The most distinctive residue at this site is a tryptophan, set in a proline-rich loop of the target near a run of helical leucines. The target is a DUF1285 domain-containing protein from Halomonadaceae, possibly just one domain of it, and the binder is a 65-residue minibinder. Every structure and binding effect described here is computed, and none has been measured.

Target sequence: MSLEPLLAHLAPLGPMPPLERWDPPLSGDMDLTIDAEGHWIHEGAPIRRAPLVRLLASVLRREADGHYYLVSPEEKWRIRVVDRPLLIVDADRDEGGDWWLTTQVGERVRLDGDHLLTLSRTPDGARVPELALRHGLSGRLNRPLFYRLVEAAEHRRRGETLALGLASGGHWHPLGCLDADGNEVACD

Starting binder sequence: MKTKEEKVAERIFEAYGGSENAEVAKLVLAFMREVEAGELTESELDLFADLFGLNERRRRRRRRR

Co-folded model of the target and the binder:
């Protein structure tokens, strides 16, 4: 099979898949789970090949009901997501001082007003940032990256509370807050 | 005569038809290379076949339930 000549003609065209245009009826529940470590497990078997995971992630969306769906023009399948559908695995600061985060599928995303970093609890109860991405999806920072970013964090005093975060894209992105004794507290 | 893998690849191409995004084109090409390599597991193939409407018998049974 060869679609390479046709793909070459498509390369200068259009944006990402037209996911918003696809609204087929629900086909059912697929035996597919994205675990808290970012593994995609279909019928008990991991999907190990990065190109396949990347393709599936491009057709994944979270709908208003809070559920996650893989969508094509003809089918919509509900899947299970234990924590968040994607992991954030790396970060870099550009020459302008803005932060760019990299997903497990190689997508680079700038922290800004369209891609906010917010704190939420993981299934084990820890407060770890997540990054807003697209189509209602977000990515959880993996722990090594989270600790690296805390070391690079800017500090802002709010009374007796010290807020740690990253300034990027004209917004403050929280990583955590500490009390006067250095203990983690809510960033309210 | 087309294999199941080739049919799945064609349906993915149809779903992304009209895309101008070079990253989407590269992703489809990367998937096609995996199909040509013959490296898809039966589980992976069934997943994509379900998503792109190629498992009519399985899909019909699920809908009737």
């Amino acid at each position: 099979m060869s679609l390479e000549p046709l793909l070459a003609h498509l390369a200068p065209l259009g944006p990402m898949p037209p996911l918003e245009r696809w609204d087929p009826p629900l086909s059912g529940d697929m035996d597919l789970t994205i675990d808290a470590e970012g593994h995609w497990i279909h019928e008990g078997a991991p999907i190990r090949r990065a190109p396949l995971v990347r393709l599936l992630a491009s057709v994944l969306r979270r709908e208003a009901d809070g559920h996650y769906y893989l969508v094509s023009p003809e089918e919509k399948w509900r899947i299970r997501v234990v924590d968040r559908p994607l992991l954030i695995v790396d970060a870099d600061r550009d020459e302008g001082g803005d932060w760019w985060l990299t997903t497990q599928v190689g997508e680079r995303v700038r922290l800004d007003g369209d891609h906010l970093l917010t704190l939420s609890r993981t299934p084990d109860g820890a407060r770890v940032p997540e990054l807003a991405l697209r189509h209602g999806l977000s990515g959880r920072l993996n722990r090594p990256l989270f600790y690296r970013l805390v070391e690079a964090a800017e500090h802002r005093r709010r009374g007796e509370t010290l807020a740690l975060g990253l300034a990027s894209g004209g917004h403050w992105h929280p990583l955590g807050c500490l009390d006067a004794d250095g203990n983690e507290v809510a960033c309210d | 005569m087309k294999t199941k893998e080739e049919k799945v690849a064609e349906r993915i191409f149809e779903a992304y038809g009209g895309s101008e995004n070079a990253e989407v084109a590269k992703l489809v090409l990367a998937f096609m290379r995996e199909v040509e390599a013959g490296e898809l597991t039966e589980s992976e193939l069934d997943l994509f076949a379900d998503l792109f409407g190629l498992n009519e018998r399985r899909r019909r049974r699920r809908r009737r339930r």

That tryptophan is target W22, which meets A15 in the binder's first helix. The binder's second helix lies along target P51, L52, R54 and L55, and its third reaches strand residues including H42, L70 and W77. Each step makes one or two replacements in the parent, meaning the best binder so far, and is compared with it.

## Step 1: E20D

E20D leaves predicted binding essentially unchanged. Binder E20 lies in a loop against target P12, L13 and G14, with backbone hydrogen bonds to the last two. The shorter aspartate only grazes this stretch, and binder N21 loses its backbone bond to target G14. These particular loop contacts seem to count for little, and the parent stays.

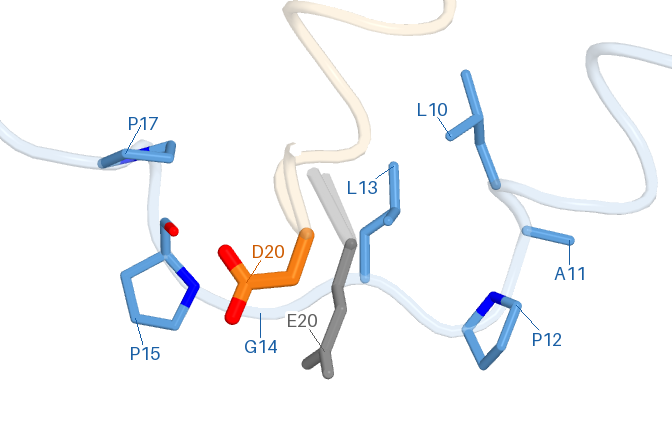
E20D beside target P12, L13, G14 and P15, with the old side chain in gray, the new one in orange and target residues in blue. Dashes in these pictures mark polar contacts in a single prediction; the description keeps to bonds found in a majority of the models.

## Step 2: E39L

E39L is predicted to boost binding. Binder position 39, in the loop after helix 2, only brushes target R49 as either residue. Nearby, binder E34 gains contact with target L52, while binder E20 loses its packing against target L13. Leucine may help settle the end of helix 2, though its own contacts don't explain the gain. This variant becomes the parent.

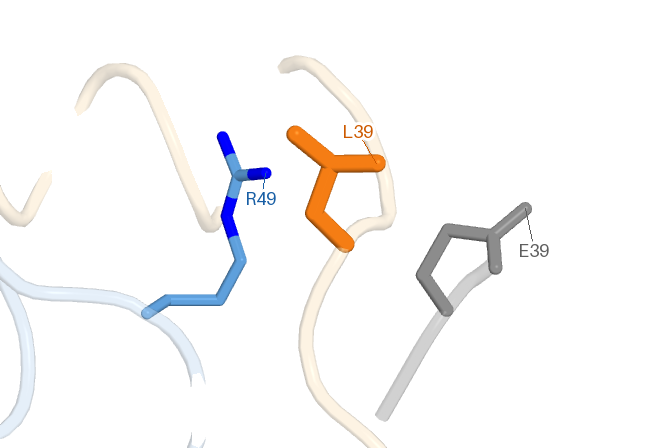
E39L next to target R49.

## Step 3: L27R

With L27R, the design ranks about level with the parent. Binder L27, in helix 2, rests against target R54. Arginine keeps that contact, reaches target L55, hydrogen-bonds to S58 and the R54 backbone, and forms a salt bridge with E107. However, it also approaches the positive target R134, and binder Y16 loses its hold on target L55 and S58. Gains and costs may cancel, and L27 is kept.

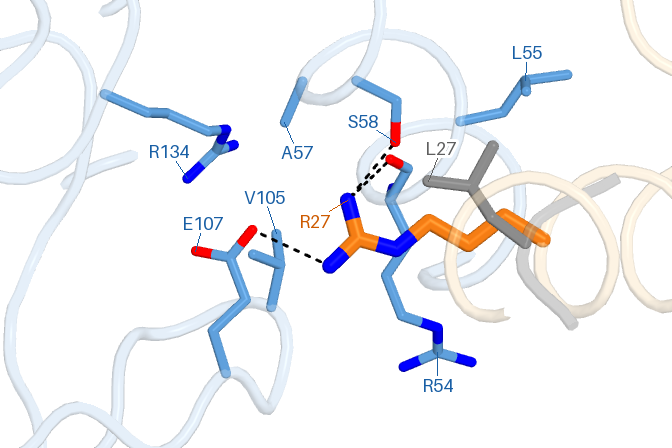
L27R with target R54, S58, E107 and R134, the old binder overlaid on the new pose.

## Step 4: E34L

Predicted affinity is lower for E34L. Binder E34, in helix 2, does double duty: it lies against target R49, P51 and L52, and its carboxylate pairs with R49. Leucine retains only the L52 contact, and binder L29 and M32 come away from target L7 and L3. The charge pair probably helps position the helix, so the glutamate stays.

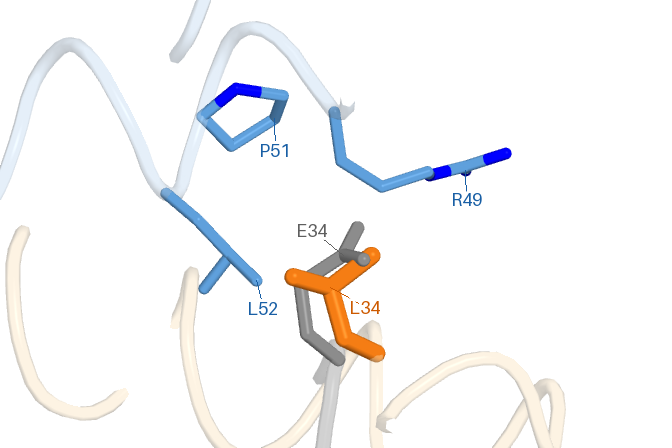
E34L with target R49, P51 and L52, the old binder overlaid on the new pose.

## Step 5: S43N/E44K

The double replacement S43N/E44K is predicted to bind much more weakly. In helix 3, binder S43 hydrogen-bonds to target H42, and binder E44 sits against target I47 and L52. The pose shifts, with N43 bonding to target E43 instead and K44 trading L52 for H42. Binder L47 also loses target L32. Either change could be displacing the helix, and neither is carried forward.

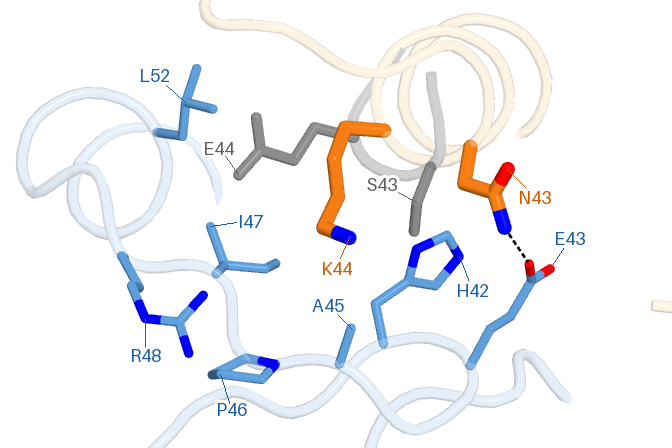
S43N/E44K among target H42, E43, I47 and L52.

## Step 6: E36Y

E36Y ranks far below the parent. Binder E36, at the end of helix 2, touches target L3 near the target's N-terminus. With tyrosine, the model cannot place the binder reliably, so there are no new contacts to interpret. A large aromatic ring may simply not fit here. The replacement is dropped.

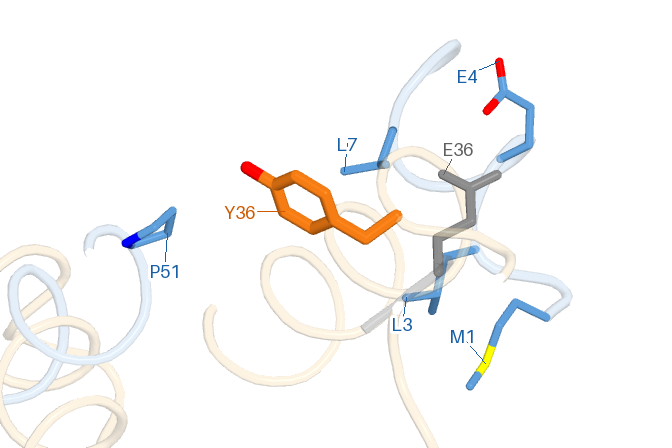
E36Y near target L3, E4 and L7, the variant overlaid on the earlier design's pose.

## Step 7: L40N/R62K

L40N/R62K is predicted to diminish binding sharply. Binder L40, in the loop before helix 3, leans on target L52, which asparagine hardly reaches. Binder E34 also loses target P51 and L52, and binder E44 loses target I47. Position 62, in helix 4, has no consistent target contact as either residue. That makes the lost leucine the likelier cause, although the pair isn't separated. Both are discarded.

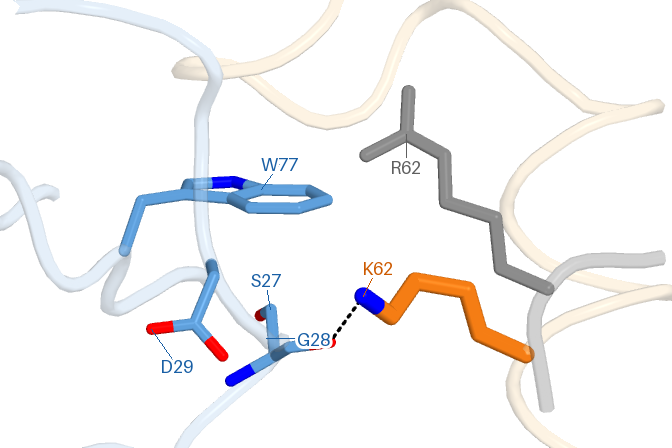
R62K with target S27, D29 and W77, the old binder overlaid on the new pose.

## Step 8: L47R

By the model, L47R is far less likely to bind. Binder L47 projects from helix 3 into a largely hydrophobic pocket of target M30, L32, H42 and L56. The arginine variant has no trustworthy pose. Burying a long, charged side chain is costly without a partner to replace the water it sheds, which plausibly accounts for the result. L47 remains.

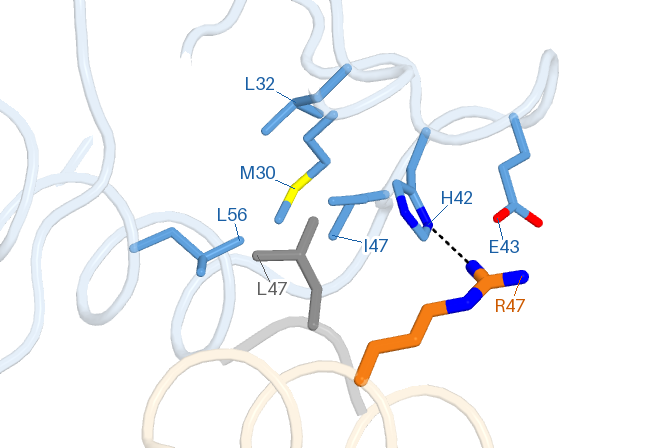
L47R at target M30, L32, H42 and L56.

## Step 9: E36S

E36S makes no real difference to predicted affinity. Serine gives up the glutamate's contact with target L3 and finds no lasting substitute. Since that contact appears dispensable, the tyrosine result looks more like a problem of added bulk than of losing glutamate. The parent is unchanged.

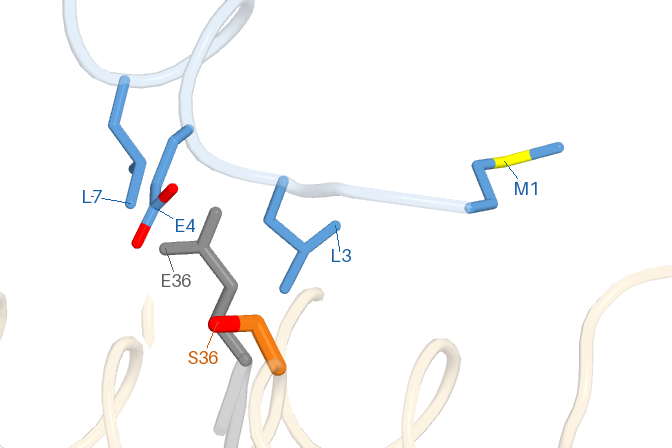
E36S near target L3, E4 and L7.

## Step 10: F31H

F31H ranks lower than the parent. Binder F31, in helix 2, covers target L52 and L55. Histidine touches target P51 instead, and in the shifted pose binder F13 loses target L10 while binder A30 and E34 lose P51. A new salt bridge from binder R62 to target E75 doesn't make up the difference. The smaller, more polar ring seems a poor match for these leucines, and F31 is retained.

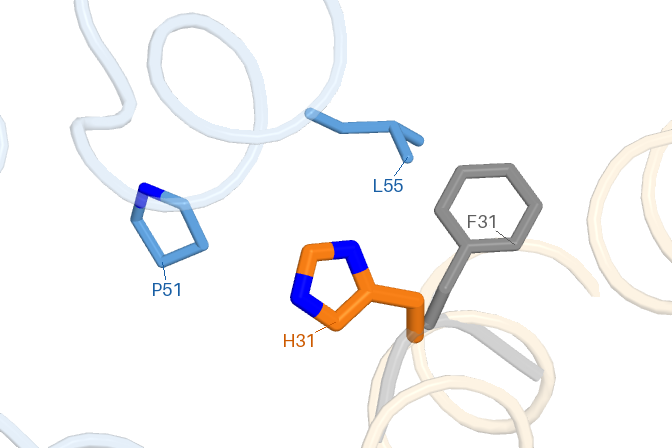
F31H with target P51 and L55, the old binder overlaid on the new pose.

## Step 11: L47Q

Predicted affinity is much lower with L47Q. Leucine's fit against target M30, L32, H42 and L56 again gives way to a complex the model cannot settle on. Glutamine is neutral and fairly close to leucine in size, so charge alone doesn't explain the losses at this position. The pocket probably disfavors polar groups more generally. The parent keeps its leucine.

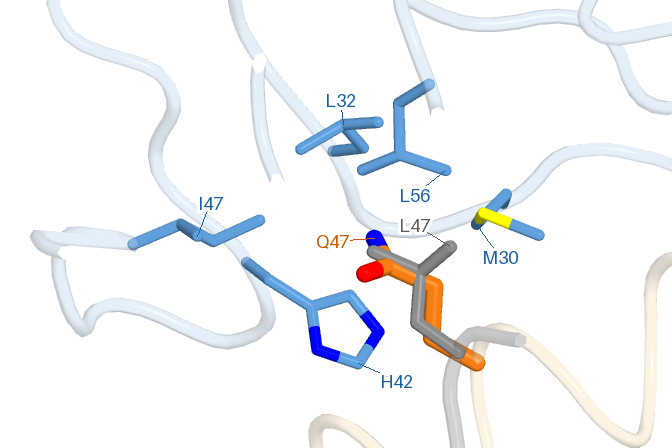
L47Q at target M30, L32, H42 and L56.

## Step 12: E36V

The E36V variant ranks much the same as the parent. Valine touches target L3, as glutamate does. Binder position 36 thus accepts acidic, small polar and small hydrophobic side chains, which leaves tyrosine's size as the simplest explanation for its result. With nothing gained, E36 stays.

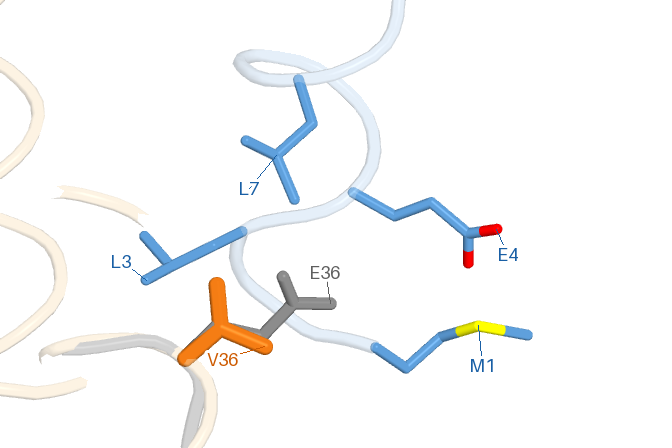
E36V near target L3, E4 and L7.

## Step 13: R11S/L51A

R11S/L51A is predicted to weaken binding greatly. Binder R11, in helix 1, forms a salt bridge with target E74 that serine cannot make. Binder L51, in helix 3, nestles against target L70, V71 and S72, whereas alanine only skims the surface. The pose moves, pulling binder Y16 off target L55 and S58, and binder L47 off target L56. Because a charge pair and hydrophobic packing go together, the blame can't be divided. Neither replacement is kept.

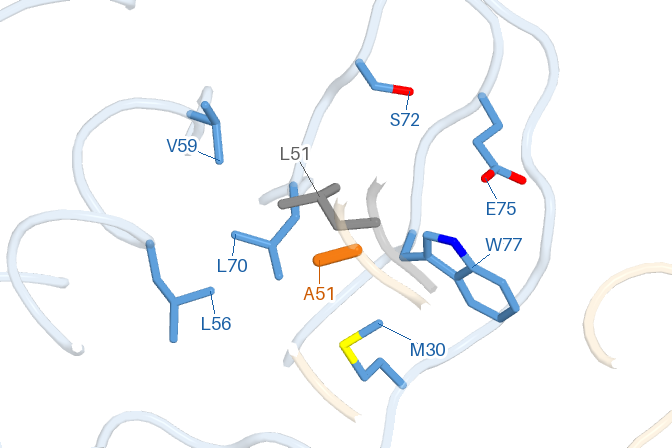
L51A with target M30, L70, S72 and W77.

## Step 14: G18M

Predicted binding holds steady with G18M. Binder G18, in the loop after helix 1, makes only glancing contact with target L13 through M16. Methionine likewise just grazes target A11 and G14. Small gains elsewhere, including binder Y16 against target P17, bring no clear benefit. The added side chain apparently finds no pocket, so glycine stays.

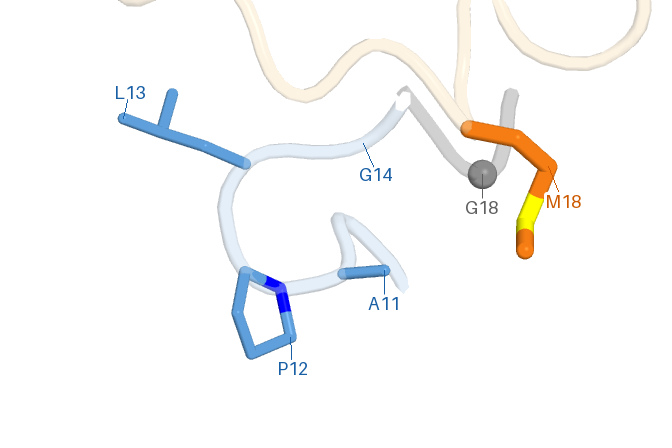
G18M beside target A11, L13 and G14.

## Step 15: Y16F

Y16F is predicted to bind more tightly. Binder Y16, at the end of helix 1, sits among target M16, W22, L55 and V59, with a hydrogen bond to S58. Phenylalanine keeps those hydrophobic contacts and gives up the bond, while binder F48 loses contact with target L55. In such a greasy pocket, burying the hydroxyl may cost more than its hydrogen bond returns. This is the new parent.

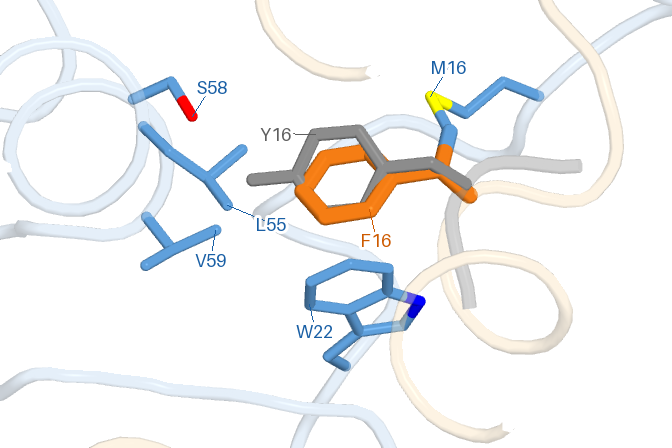
Y16F among target M16, W22, L55, S58 and V59.

## Step 16: L27R

Made in the F16 parent, L27R again leaves the ranking about where it was. Arginine keeps leucine's contact with target R54 and adds hydrogen bonds to its backbone and to S58, plus the E107 salt bridge. It still sits near target R134, and binder S19 loses target G14 and M16. Binder position 16 now has no S58 bond to lose, so that competition alone can't explain the lack of gain. L27 stays.

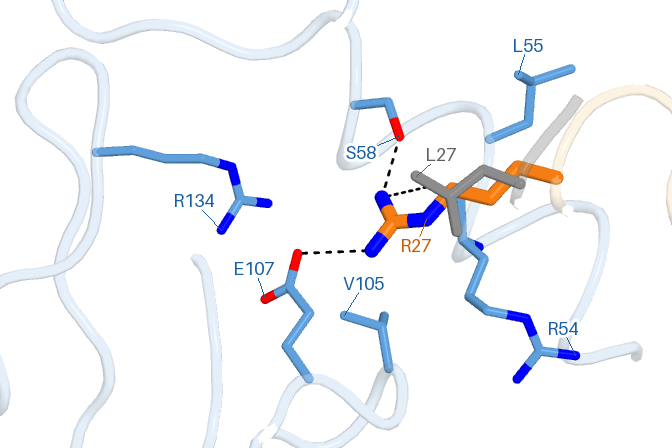
L27R with target R54, S58, E107 and R134.

## Step 17: F16W

F16W is far less likely to bind, according to the model. Tryptophan keeps phenylalanine's contacts with target W22 and V59 but loses M16 and L55. Binder S19 also loses its backbone bond to target G14, and binder E34 leaves target P51. The double ring is probably too large to seat properly in a pocket that takes tyrosine and prefers phenylalanine. F16 is kept.

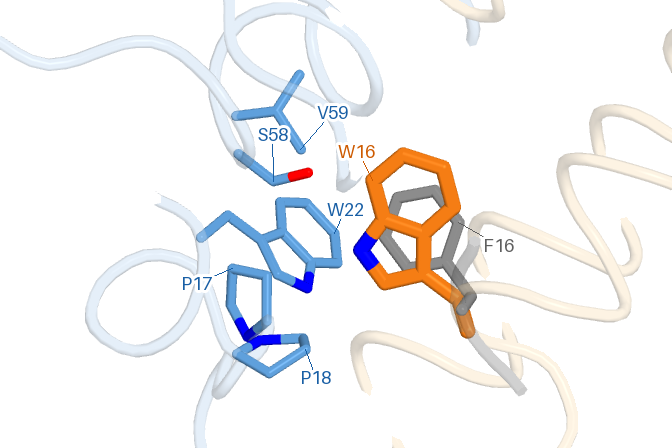
F16W with target P17, W22, S58 and V59, the old binder overlaid on the new pose.

## Step 18: R11K/L54A

R11K/L54A ranks higher than the parent. Binder K11 preserves arginine's salt bridge with target E74, and binder position 54, in a loop, has no stable target contact as leucine or alanine. Elsewhere, binder F48 regains target L55, while binder S43 loses a bond to the target H42 backbone and binder L51 stops pressing against target S72. These contacts don't clearly explain the gain, and neither replacement can be credited alone. Both are carried forward.

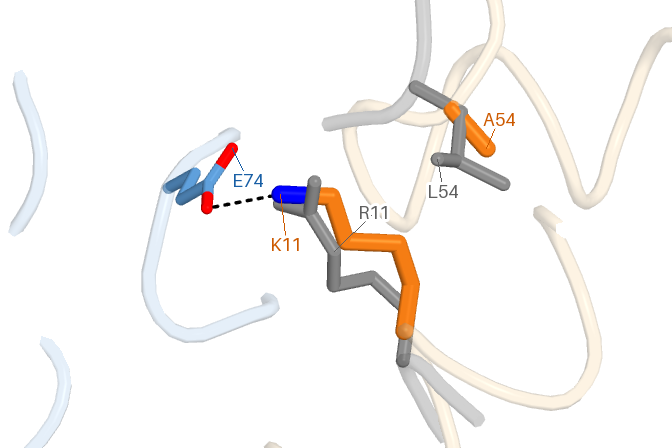
R11K/L54A, shown with target E74.

## The resulting design and what the target wants

The best design is R11K/Y16F/E39L/L54A, which ranks far above the starting binder and has a confidently predicted interface.

Final binder sequence: MKTKEEKVAEKIFEAFGGSENAEVAKLVLAFMREVEAGLLTESELDLFADLFGANERRRRRRRRR

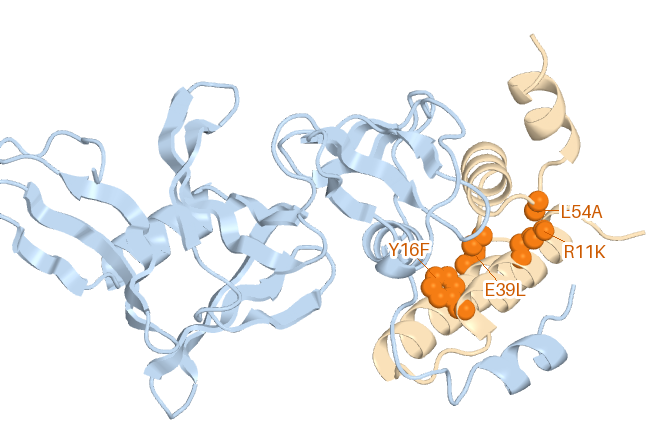
The whole final complex, with the target in pale blue, the binder in pale orange and side chains that differ from the start as orange spheres.

The predictions favor well-fitted hydrophobic side chains at the center of the interface. Binder position 16 does best with phenylalanine against target W22, L55 and V59. Position 31 prefers phenylalanine to histidine over target L52 and L55, and position 47 wants leucine in the pocket of target M30, L32, H42 and L56. Leucine is also favored at 39, beside target R49. Binder L40 and L51 look worth keeping, although each was changed only as part of a pair.

Around that core, the predictions favor glutamate at binder position 34, paired with target R49. The evidence is less direct for a positive residue at 11 facing target E74, and for keeping binder S43 and E44 against target H42 and I47. Binder positions 18, 20 and 27 tolerate the replacements tried, and even arginine's extra polar bonds at 27 bring no predicted gain.

What the model disfavors is polar or charged residues at binder position 47, histidine at 31, loss of the acid at 34, and oversized rings, namely tryptophan at 16 and tyrosine at 36.